# Antibody mutations at the strands and helices of a bacterial nucleoid-associated protein

A glutamate on a strand, offering both backbone and charge for hydrogen bonding, marks this site on a bacterial nucleoid-associated protein. Valines lie beside it, and a helix runs nearby. The binder is an antibody Fv, numbered sequentially along each chain.

Target sequence: MSLKDKYDLVKKAKELQKKLRAEVVEVNAGAVNIVINGEQKVQSVNIDKAQIDVNNLEKLEREIKSALEQAVTKSQQIAANIAKGMGLGF

Starting design: VH: EVQLLESGGGLVQPGGSLRLSCAASGFTFSKSVMSWVRQAPGKGLEWVSTILQRSGLKYDAESVKGRFTISRDNSKNTLYLQMNSLRAEDTAVYYCAKIETYTSGYVSSYWLDPWGQGTLVTVSS VL: QSALTQPRSVSGSPGQSVTISCTGTRSDVSFPYSPSWYQQHPGKAPKVIIYDVSKRPSGVPDRFSGSKSGNTASLTISGLQAEDEADYYCSASSYIRSLFGGGTKVTVL

Predicted complex (target, then binder):
Amino acid sequence: MSLKDKYDLVKKAKELQKKLRAEVVEVNAGAVNIVINGEQKVQSVNIDKAQIDVNNLEKLEREIKSALEQAVTKSQQIAANIAKGMGLGF
Amino acid sequence: EVQLLESGGGLVQPGGSLRLSCAASGFTFSKSVMSWVRQAPGKGLEWVSTILQRSGLKYDAESVKGRFTISRDNSKNTLYLQMNSLRAEDTAVYYCAKIETYTSGYVSSYWLDPWGQGTLVTVSS
Amino acid sequence: QSALTQPRSVSGSPGQSVTISCTGTRSDVSFPYSPSWYQQHPGKAPKVIIYDVSKRPSGVPDRFSGSKSGNTASLTISGLQAEDEADYYCSASSYIRSLFGGGTKVTVL
Repeated sequence: MSLKDKYDLVKKAKELQKKLRAEVVEVNAGAVNIVINGEQKVQSVNIDKAQIDVNNLEKLEREIKSALEQAVTKSQQIAANIAKGMGLGF
Repeated sequence: EVQLLESGGGLVQPGGSLRLSCAASGFTFSKSVMSWVRQAPGKGLEWVSTILQRSGLKYDAESVKGRFTISRDNSKNTLYLQMNSLRAEDTAVYYCAKIETYTSGYVSSYWLDPWGQGTLVTVSS
Repeated sequence: QSALTQPRSVSGSPGQSVTISCTGTRSDVSFPYSPSWYQQHPGKAPKVIIYDVSKRPSGVPDRFSGSKSGNTASLTISGLQAEDEADYYCSASSYIRSLFGGGTKVTVL
């Protein structure tokens, strides 16, 4: 592998990182909303106070778990789509 | 029936301001991601701005960043675009549109459906 | 200069087929999502006619078909009719932003 080939690989890796940061999705599970980018970095978390039953926090805990699981999955979908576009084009 | 209806377009001088509205009906507005797309006379489509459903996070095209502000009022089922420091090149028909999604496995596709009828903004001295 | 390149115009006679290409010209500005196609008659809003490469919304005639090969998406209109005379835009969208081709005017001779 030439020095040029190593430089081009680093350049592509930085380009991938920029694209991953630039794309986000939202997930919703009951009272919980999470926005996550393609690097699996959480951009925001919002909880709808009106949907909270303080006498049933187990429900909120299930919603948080569901929202986190969905967020990881949707972040992986962003990464897969971007990798497909960079490697295969359209 | 799902409908989007823009209003607030008009004639304005360069440097002026204008606020567009988009009234939504027939779907759960608060659970939808909404966008503005514009079309200069005789030209193609250009994405302007998007607002997320619950987080309130906003994303703007570089050509309008710092000058335009998208917002929403979920209690009124209304999307807004506040346009400041208007320029001649902002002259266009402005459409509001709803983001639709289809996911199969790990691949998602997105498109705009429905679109409103558009409202014309003319920036001229 | 759109990152999605379309021909400026295509034409055909009634009953013929026309095909519109849409090619990604810059990988660093193209969204990696499946293409969609919009039809726009003069003075009207765009209307989606193809999403997710090849799927048709309800009410869109099956003479409209979409495909993709490599870095090129294609819209084919078979059995061309006078009402198909319109502008057609390809698009690629993420959750937050949309990229559009420059548009193709279809003329029915």

Every structure and every effect on binding described here comes from computation, not experiment.

At the start, heavy-chain CDR-H2 and light-chain CDR-L3 meet the target around that glutamate, E26, while CDR-L1 reaches the helix at N81. Each variant is built on the running best and compared with it.

## The E26 strand and its surroundings

Q: Is predicted binding enhanced by heavy-chain Q53E and V107T?

A: Yes, enhanced, and this becomes the running best. Position 53 keeps its backbone hydrogen bond to target E26, though it now puts like charges close together. Neither residue at 107 touches the target steadily, so the contacts leave the gain unexplained.

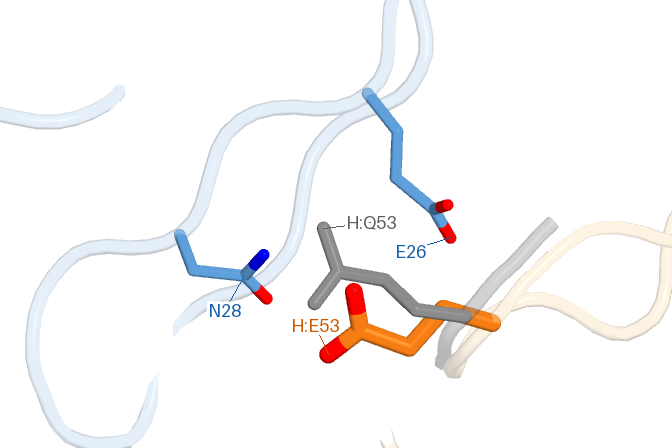
Heavy-chain Q53E near target E26 and N28, with the old side chain gray, the new one orange and target residues blue. The close-ups each come from a single predicted structure, whose polar contacts are dashed; the description keeps to bonds found in a majority of the models.

Q: Is the variant with heavy-chain Y110R and light-chain R97K predicted to bind better?

A: No, far worse. R97 makes a salt bridge with target E23 and hydrogen-bonds to the A22 backbone; lysine does neither. R110 pairs with E23 instead, while light-chain Y95 loses its bond to E26. Arginine's broad guanidinium group at 97 may matter beyond its charge.

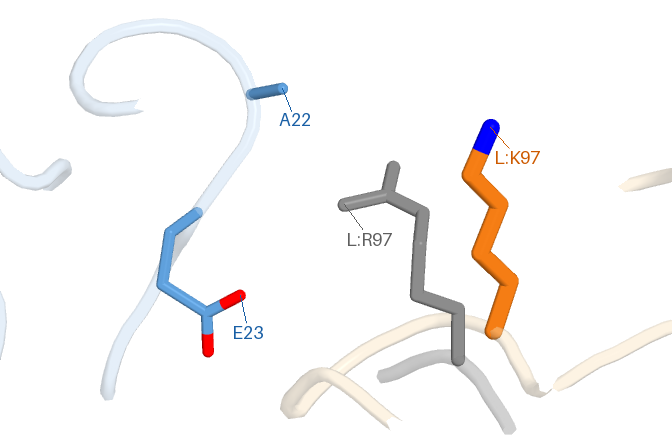
Light-chain R97K beside target A22 and E23.

Q: Are light-chain P32I, Y33L and I96L a predicted gain, loss or neutral change?

A: A large loss. P32 rests against target N81 and I82, and isoleucine gives up both. L33 reaches N81 and K84, and L96 adds E23 to its V24 contact, but heavy-chain L52 and R54 lose contacts across the site, suggesting a shifted fit.

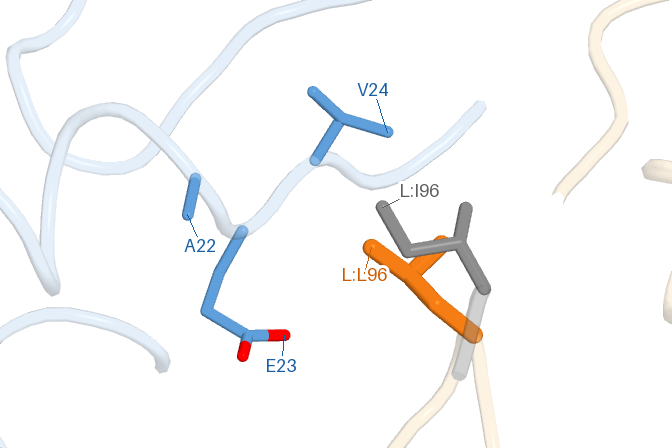
Light-chain I96L with target A22, E23 and V24.

Q: What are heavy-chain S108E and light-chain I96M expected to do to binding?

A: Diminish it. Where serine has no lasting contact, E108 gains a salt bridge to target K74 and meets Q77 and N81. M96 adds E23. However, heavy-chain L52 and Y59 leave V35 and V24, and light-chain S94 loses its bond to E23, which may outweigh the helix contacts.

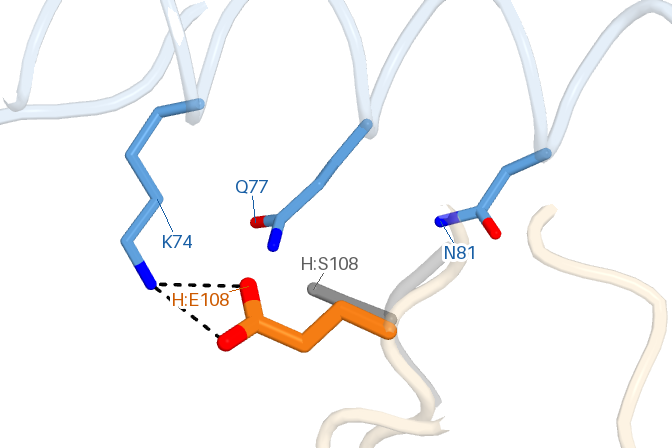
Heavy-chain S108E near target K74, Q77 and N81, with the old binder laid onto the new pose.

Q: Are heavy-chain L52K and E53R with light-chain Y95N bad news for predicted binding?

A: Yes, it suffers badly, and the variant cannot be placed reliably on the target. L52 and Y95 normally lie against E26 and the surrounding valines, so charged or small polar replacements plausibly strip away useful hydrophobic cover.

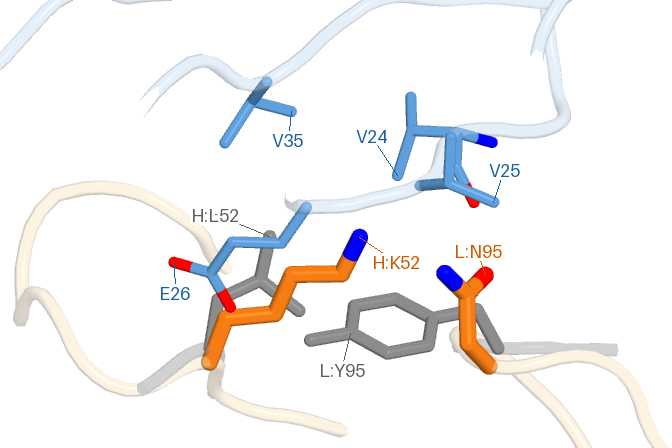
Light-chain Y95N and heavy-chain L52K near target V24, V25, E26 and V35, with the variant laid onto the earlier design's pose.

## The K74 to N81 helix and the strand beside it

Q: Do heavy-chain T101E and Y106L with light-chain P32A enhance computed binding?

A: Yes, and all are carried forward. E101 forms a salt bridge with target K74, which threonine does not engage. A32 trades proline's packing for a backbone hydrogen bond to N81. L106 only grazes the helix, while heavy-chain T107 settles against A80. The new polar links are plausible contributors.

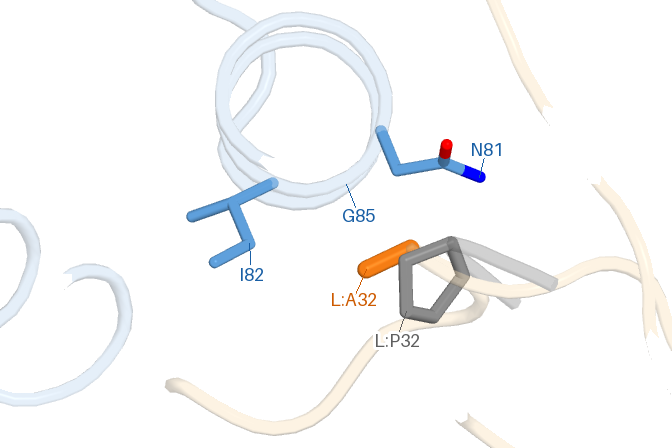
Light-chain P32A beside target N81, I82 and G85.

Q: Do heavy-chain E53A and light-chain R97Y make the better predicted binder?

A: No, a much poorer one. A53 keeps the backbone bond to target E26 but drops a hydrogen bond to N28. Y97 hydrogen-bonds to E23, yet being neutral it cannot keep the salt bridge, and the A22 bond also goes. This again points toward arginine at 97.

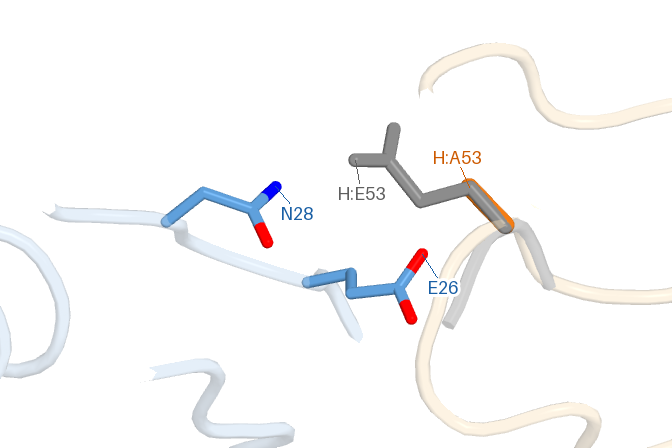
Heavy-chain E53A near target E26 and N28.

Q: Gain, loss or neutral: what is predicted for heavy-chain T107I, S108R and Y110M?

A: A large loss. I107 extends to target K84, and M110 loses tyrosine's faint contacts. R108 keeps the bonds serine now makes to Q77 and N81, but brings positive charge next to K74, and the heavy-chain E101 salt bridge disappears. Repulsion may be disrupting that pairing.

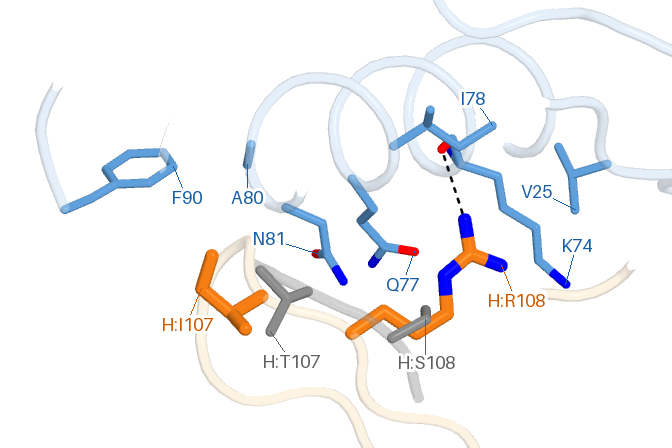
Heavy-chain S108R and T107I with target residues including K74, Q77, A80 and N81.

Q: What is the modelled effect of heavy-chain E53G and light-chain A32S on binding?

A: It improves, giving a new running best. Both positions keep their backbone bonds, to target E26 and N81 respectively. Glycine gives up the N28 bond but removes a negative charge beside E26, a possible benefit. Light-chain Y95 switches to bonding with the E26 backbone.

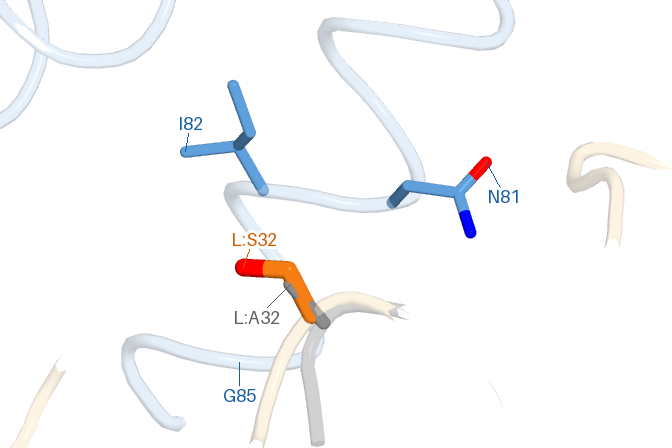
Light-chain A32S beside target N81, I82 and G85.

## The strand face from N28 to S44

Q: Do heavy-chain R54Q and light-chain I96K hurt predicted binding?

A: Yes, severely. R54 hydrogen-bonds to target N28 and the backbones of G30 and A31; the shorter glutamine keeps only the E26 backbone bond and N33 contact. K96 stays against V24 and bonds to the A22 backbone, but light-chain R97 loses its own bond there.

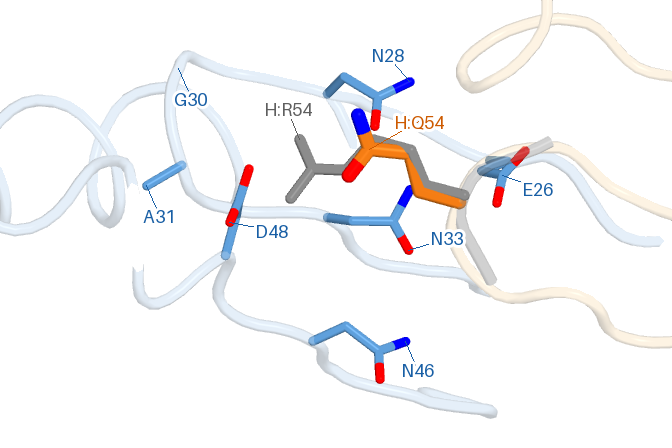
Heavy-chain R54Q with target residues including E26, N28, G30, A31 and N33.

Q: Is modelled binding enhanced by heavy-chain R54T with light-chain Y95R and I96W?

A: No, greatly diminished, and no dependable binding arrangement emerges. The mutations replace R54's long polar reach, Y95's ring over target V24 to E26, and I96's compact contact with V24. Any of these could be responsible.

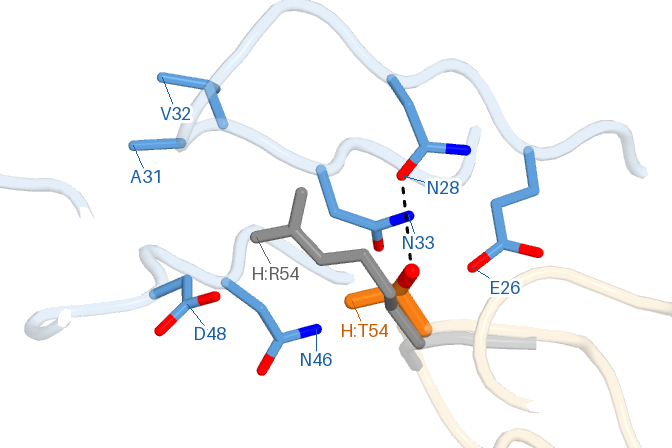
Heavy-chain R54T with target residues including E26, N28, A31 and N33.

Q: Are heavy-chain L57Y and light-chain Y33T predicted to give a better binder?

A: No, a worse one. Y57 keeps target V35, adds Q43 and S44, and bonds to the Q43 backbone. T33 keeps N81 and adds K84. Yet heavy-chain R54 loses its bond to N28 and light-chain S32 its bond to N81, so the broader contact may come at their expense.

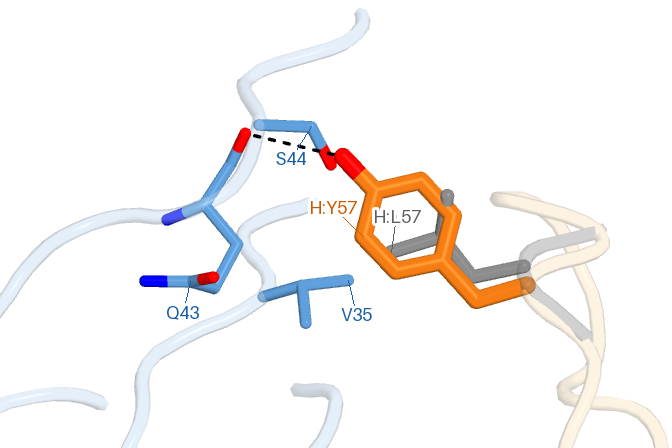
Heavy-chain L57Y beside target V35, Q43 and S44.

## The heavy-chain loops across helix and strands

Q: Do heavy-chain L106V and T107M with light-chain F31Y count as a computed gain, loss or neither?

A: A loss. Positions 106 and 31 merely brush the target before and after. M107 keeps A80 and N81 and extends to K84, but the light-chain S32 bond to N81 disappears, perhaps through crowding.

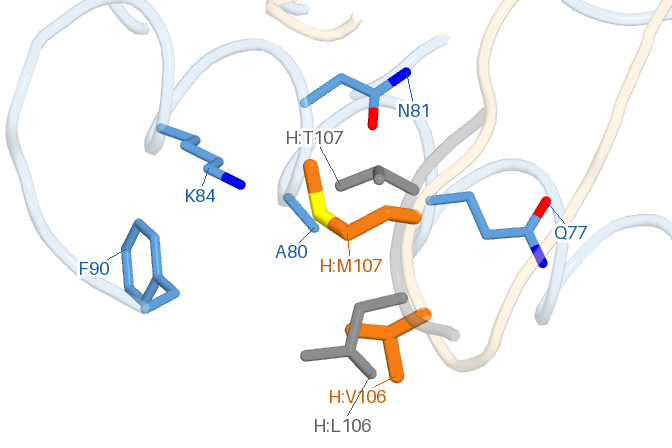
Heavy-chain T107M and L106V near target Q77, A80, N81, K84 and F90.

Q: What should heavy-chain G53D and R54K do to predicted binding?

A: Diminish it. Both keep their backbone bonds to target E26, but D53 puts negative charge back beside it. K54 preserves arginine's charge while losing the bonds to N28, G30 and A31, which suggests that this patch favors the guanidinium group's several donors.

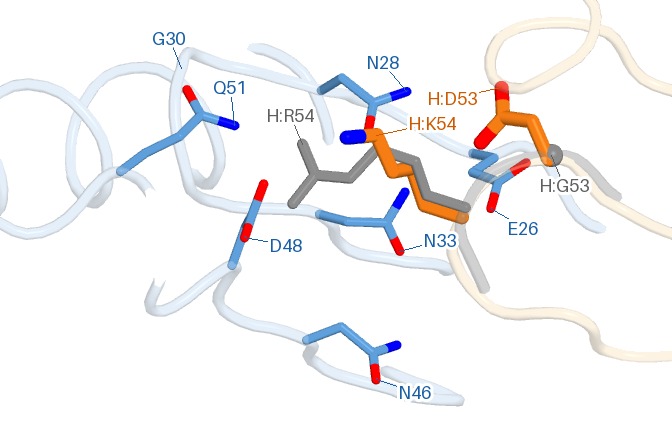
Heavy-chain R54K and G53D with target residues including E26, N28, G30 and N33.

Q: Are heavy-chain G53I and T107V bad news for modelled binding?

A: Yes, very. I53 adds contact with target E26, but heavy-chain R54 loses its bonds to N28 and G30, and S55 its backbone bond to E26. A branched residue may distort this loop. V107 keeps N81 but loses A80.

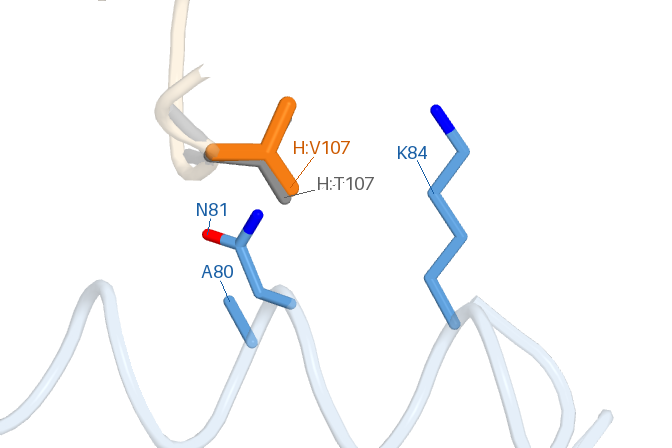
Heavy-chain T107V near target A80, N81 and K84.

Q: Do heavy-chain Y59F and E101Y enhance the expected binding?

A: No, they diminish it. F59 lies against target V24 just as tyrosine does, whereas Y101 loses the K74 salt bridge and finds no replacement. The missing charge pair is the likelier cause.

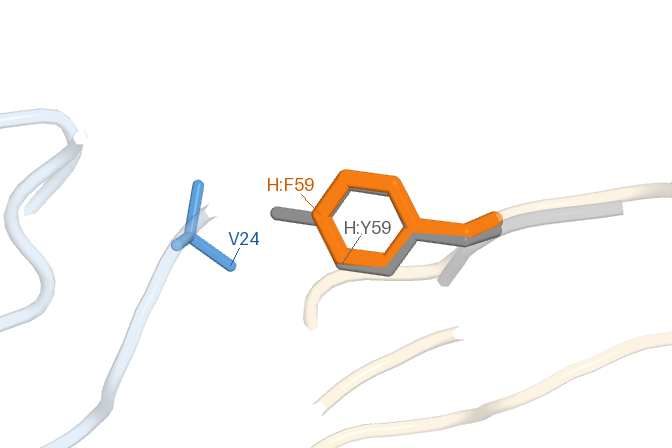
Heavy-chain Y59F beside target V24.

Q: Is the variant with heavy-chain S55Y and Y59P and light-chain F31Y predicted to bind better?

A: No, far worse. S55 bonds to target E26 through both backbone and side chain; tyrosine abandons these and touches S44. P59 loses V24, and heavy-chain L57 shifts there from V35. Y31 sits clear of the target, and light-chain S32 loses its N81 bond.

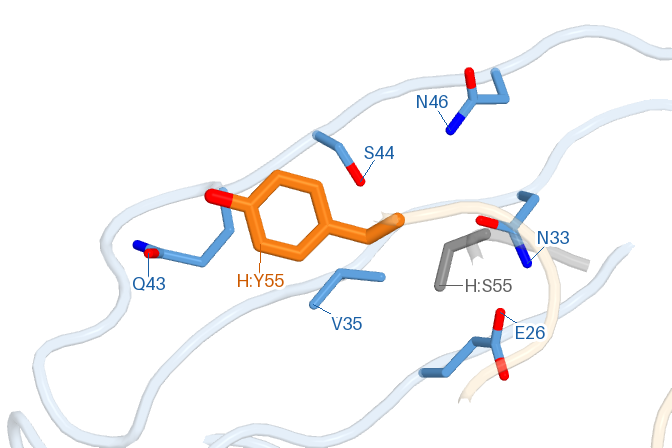
Heavy-chain S55Y with target E26, N33, V35, Q43, S44 and N46.

## The whole interface

The overall best carries heavy-chain Q53G, T101E, Y106L and V107T and light-chain P32S. It is predicted to bind far better than the starting design, with a confidently modelled interface.

Final design: VH: EVQLLESGGGLVQPGGSLRLSCAASGFTFSKSVMSWVRQAPGKGLEWVSTILGRSGLKYDAESVKGRFTISRDNSKNTLYLQMNSLRAEDTAVYYCAKIEEYTSGLTSSYWLDPWGQGTLVTVSS VL: QSALTQPRSVSGSPGQSVTISCTGTRSDVSFSYSPSWYQQHPGKAPKVIIYDVSKRPSGVPDRFSGSKSGNTASLTISGLQAEDEADYYCSASSYIRSLFGGGTKVTVL

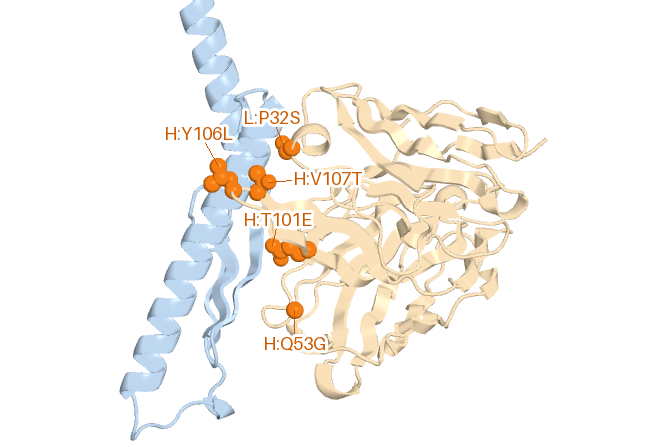
The final complex, with the target pale blue, the binder pale orange and side chains that differ from the start as orange spheres.

Because mutations always come in groups, preferences at single positions are inferences. Around target E26, the predictions favor backbone bonds from heavy-chain 53 to 55, with glycine at 53, serine at 55, and arginine at 54 reaching N28, G30 and A31. The target's V24, V25 and V35 suit hydrophobic cover from heavy-chain L52, L57 and Y59 and light-chain Y95 and I96. Target A22 and E23 favor arginine at light-chain 97.

On the helix, they favor glutamate at heavy-chain 101 opposite K74, with small residues at heavy-chain 107 and 108 and light-chain 32 around N81. They argue against replacing either arginine, even with lysine, against positive charge beside K74, and against larger side chains that add contacts while existing hydrogen bonds are lost.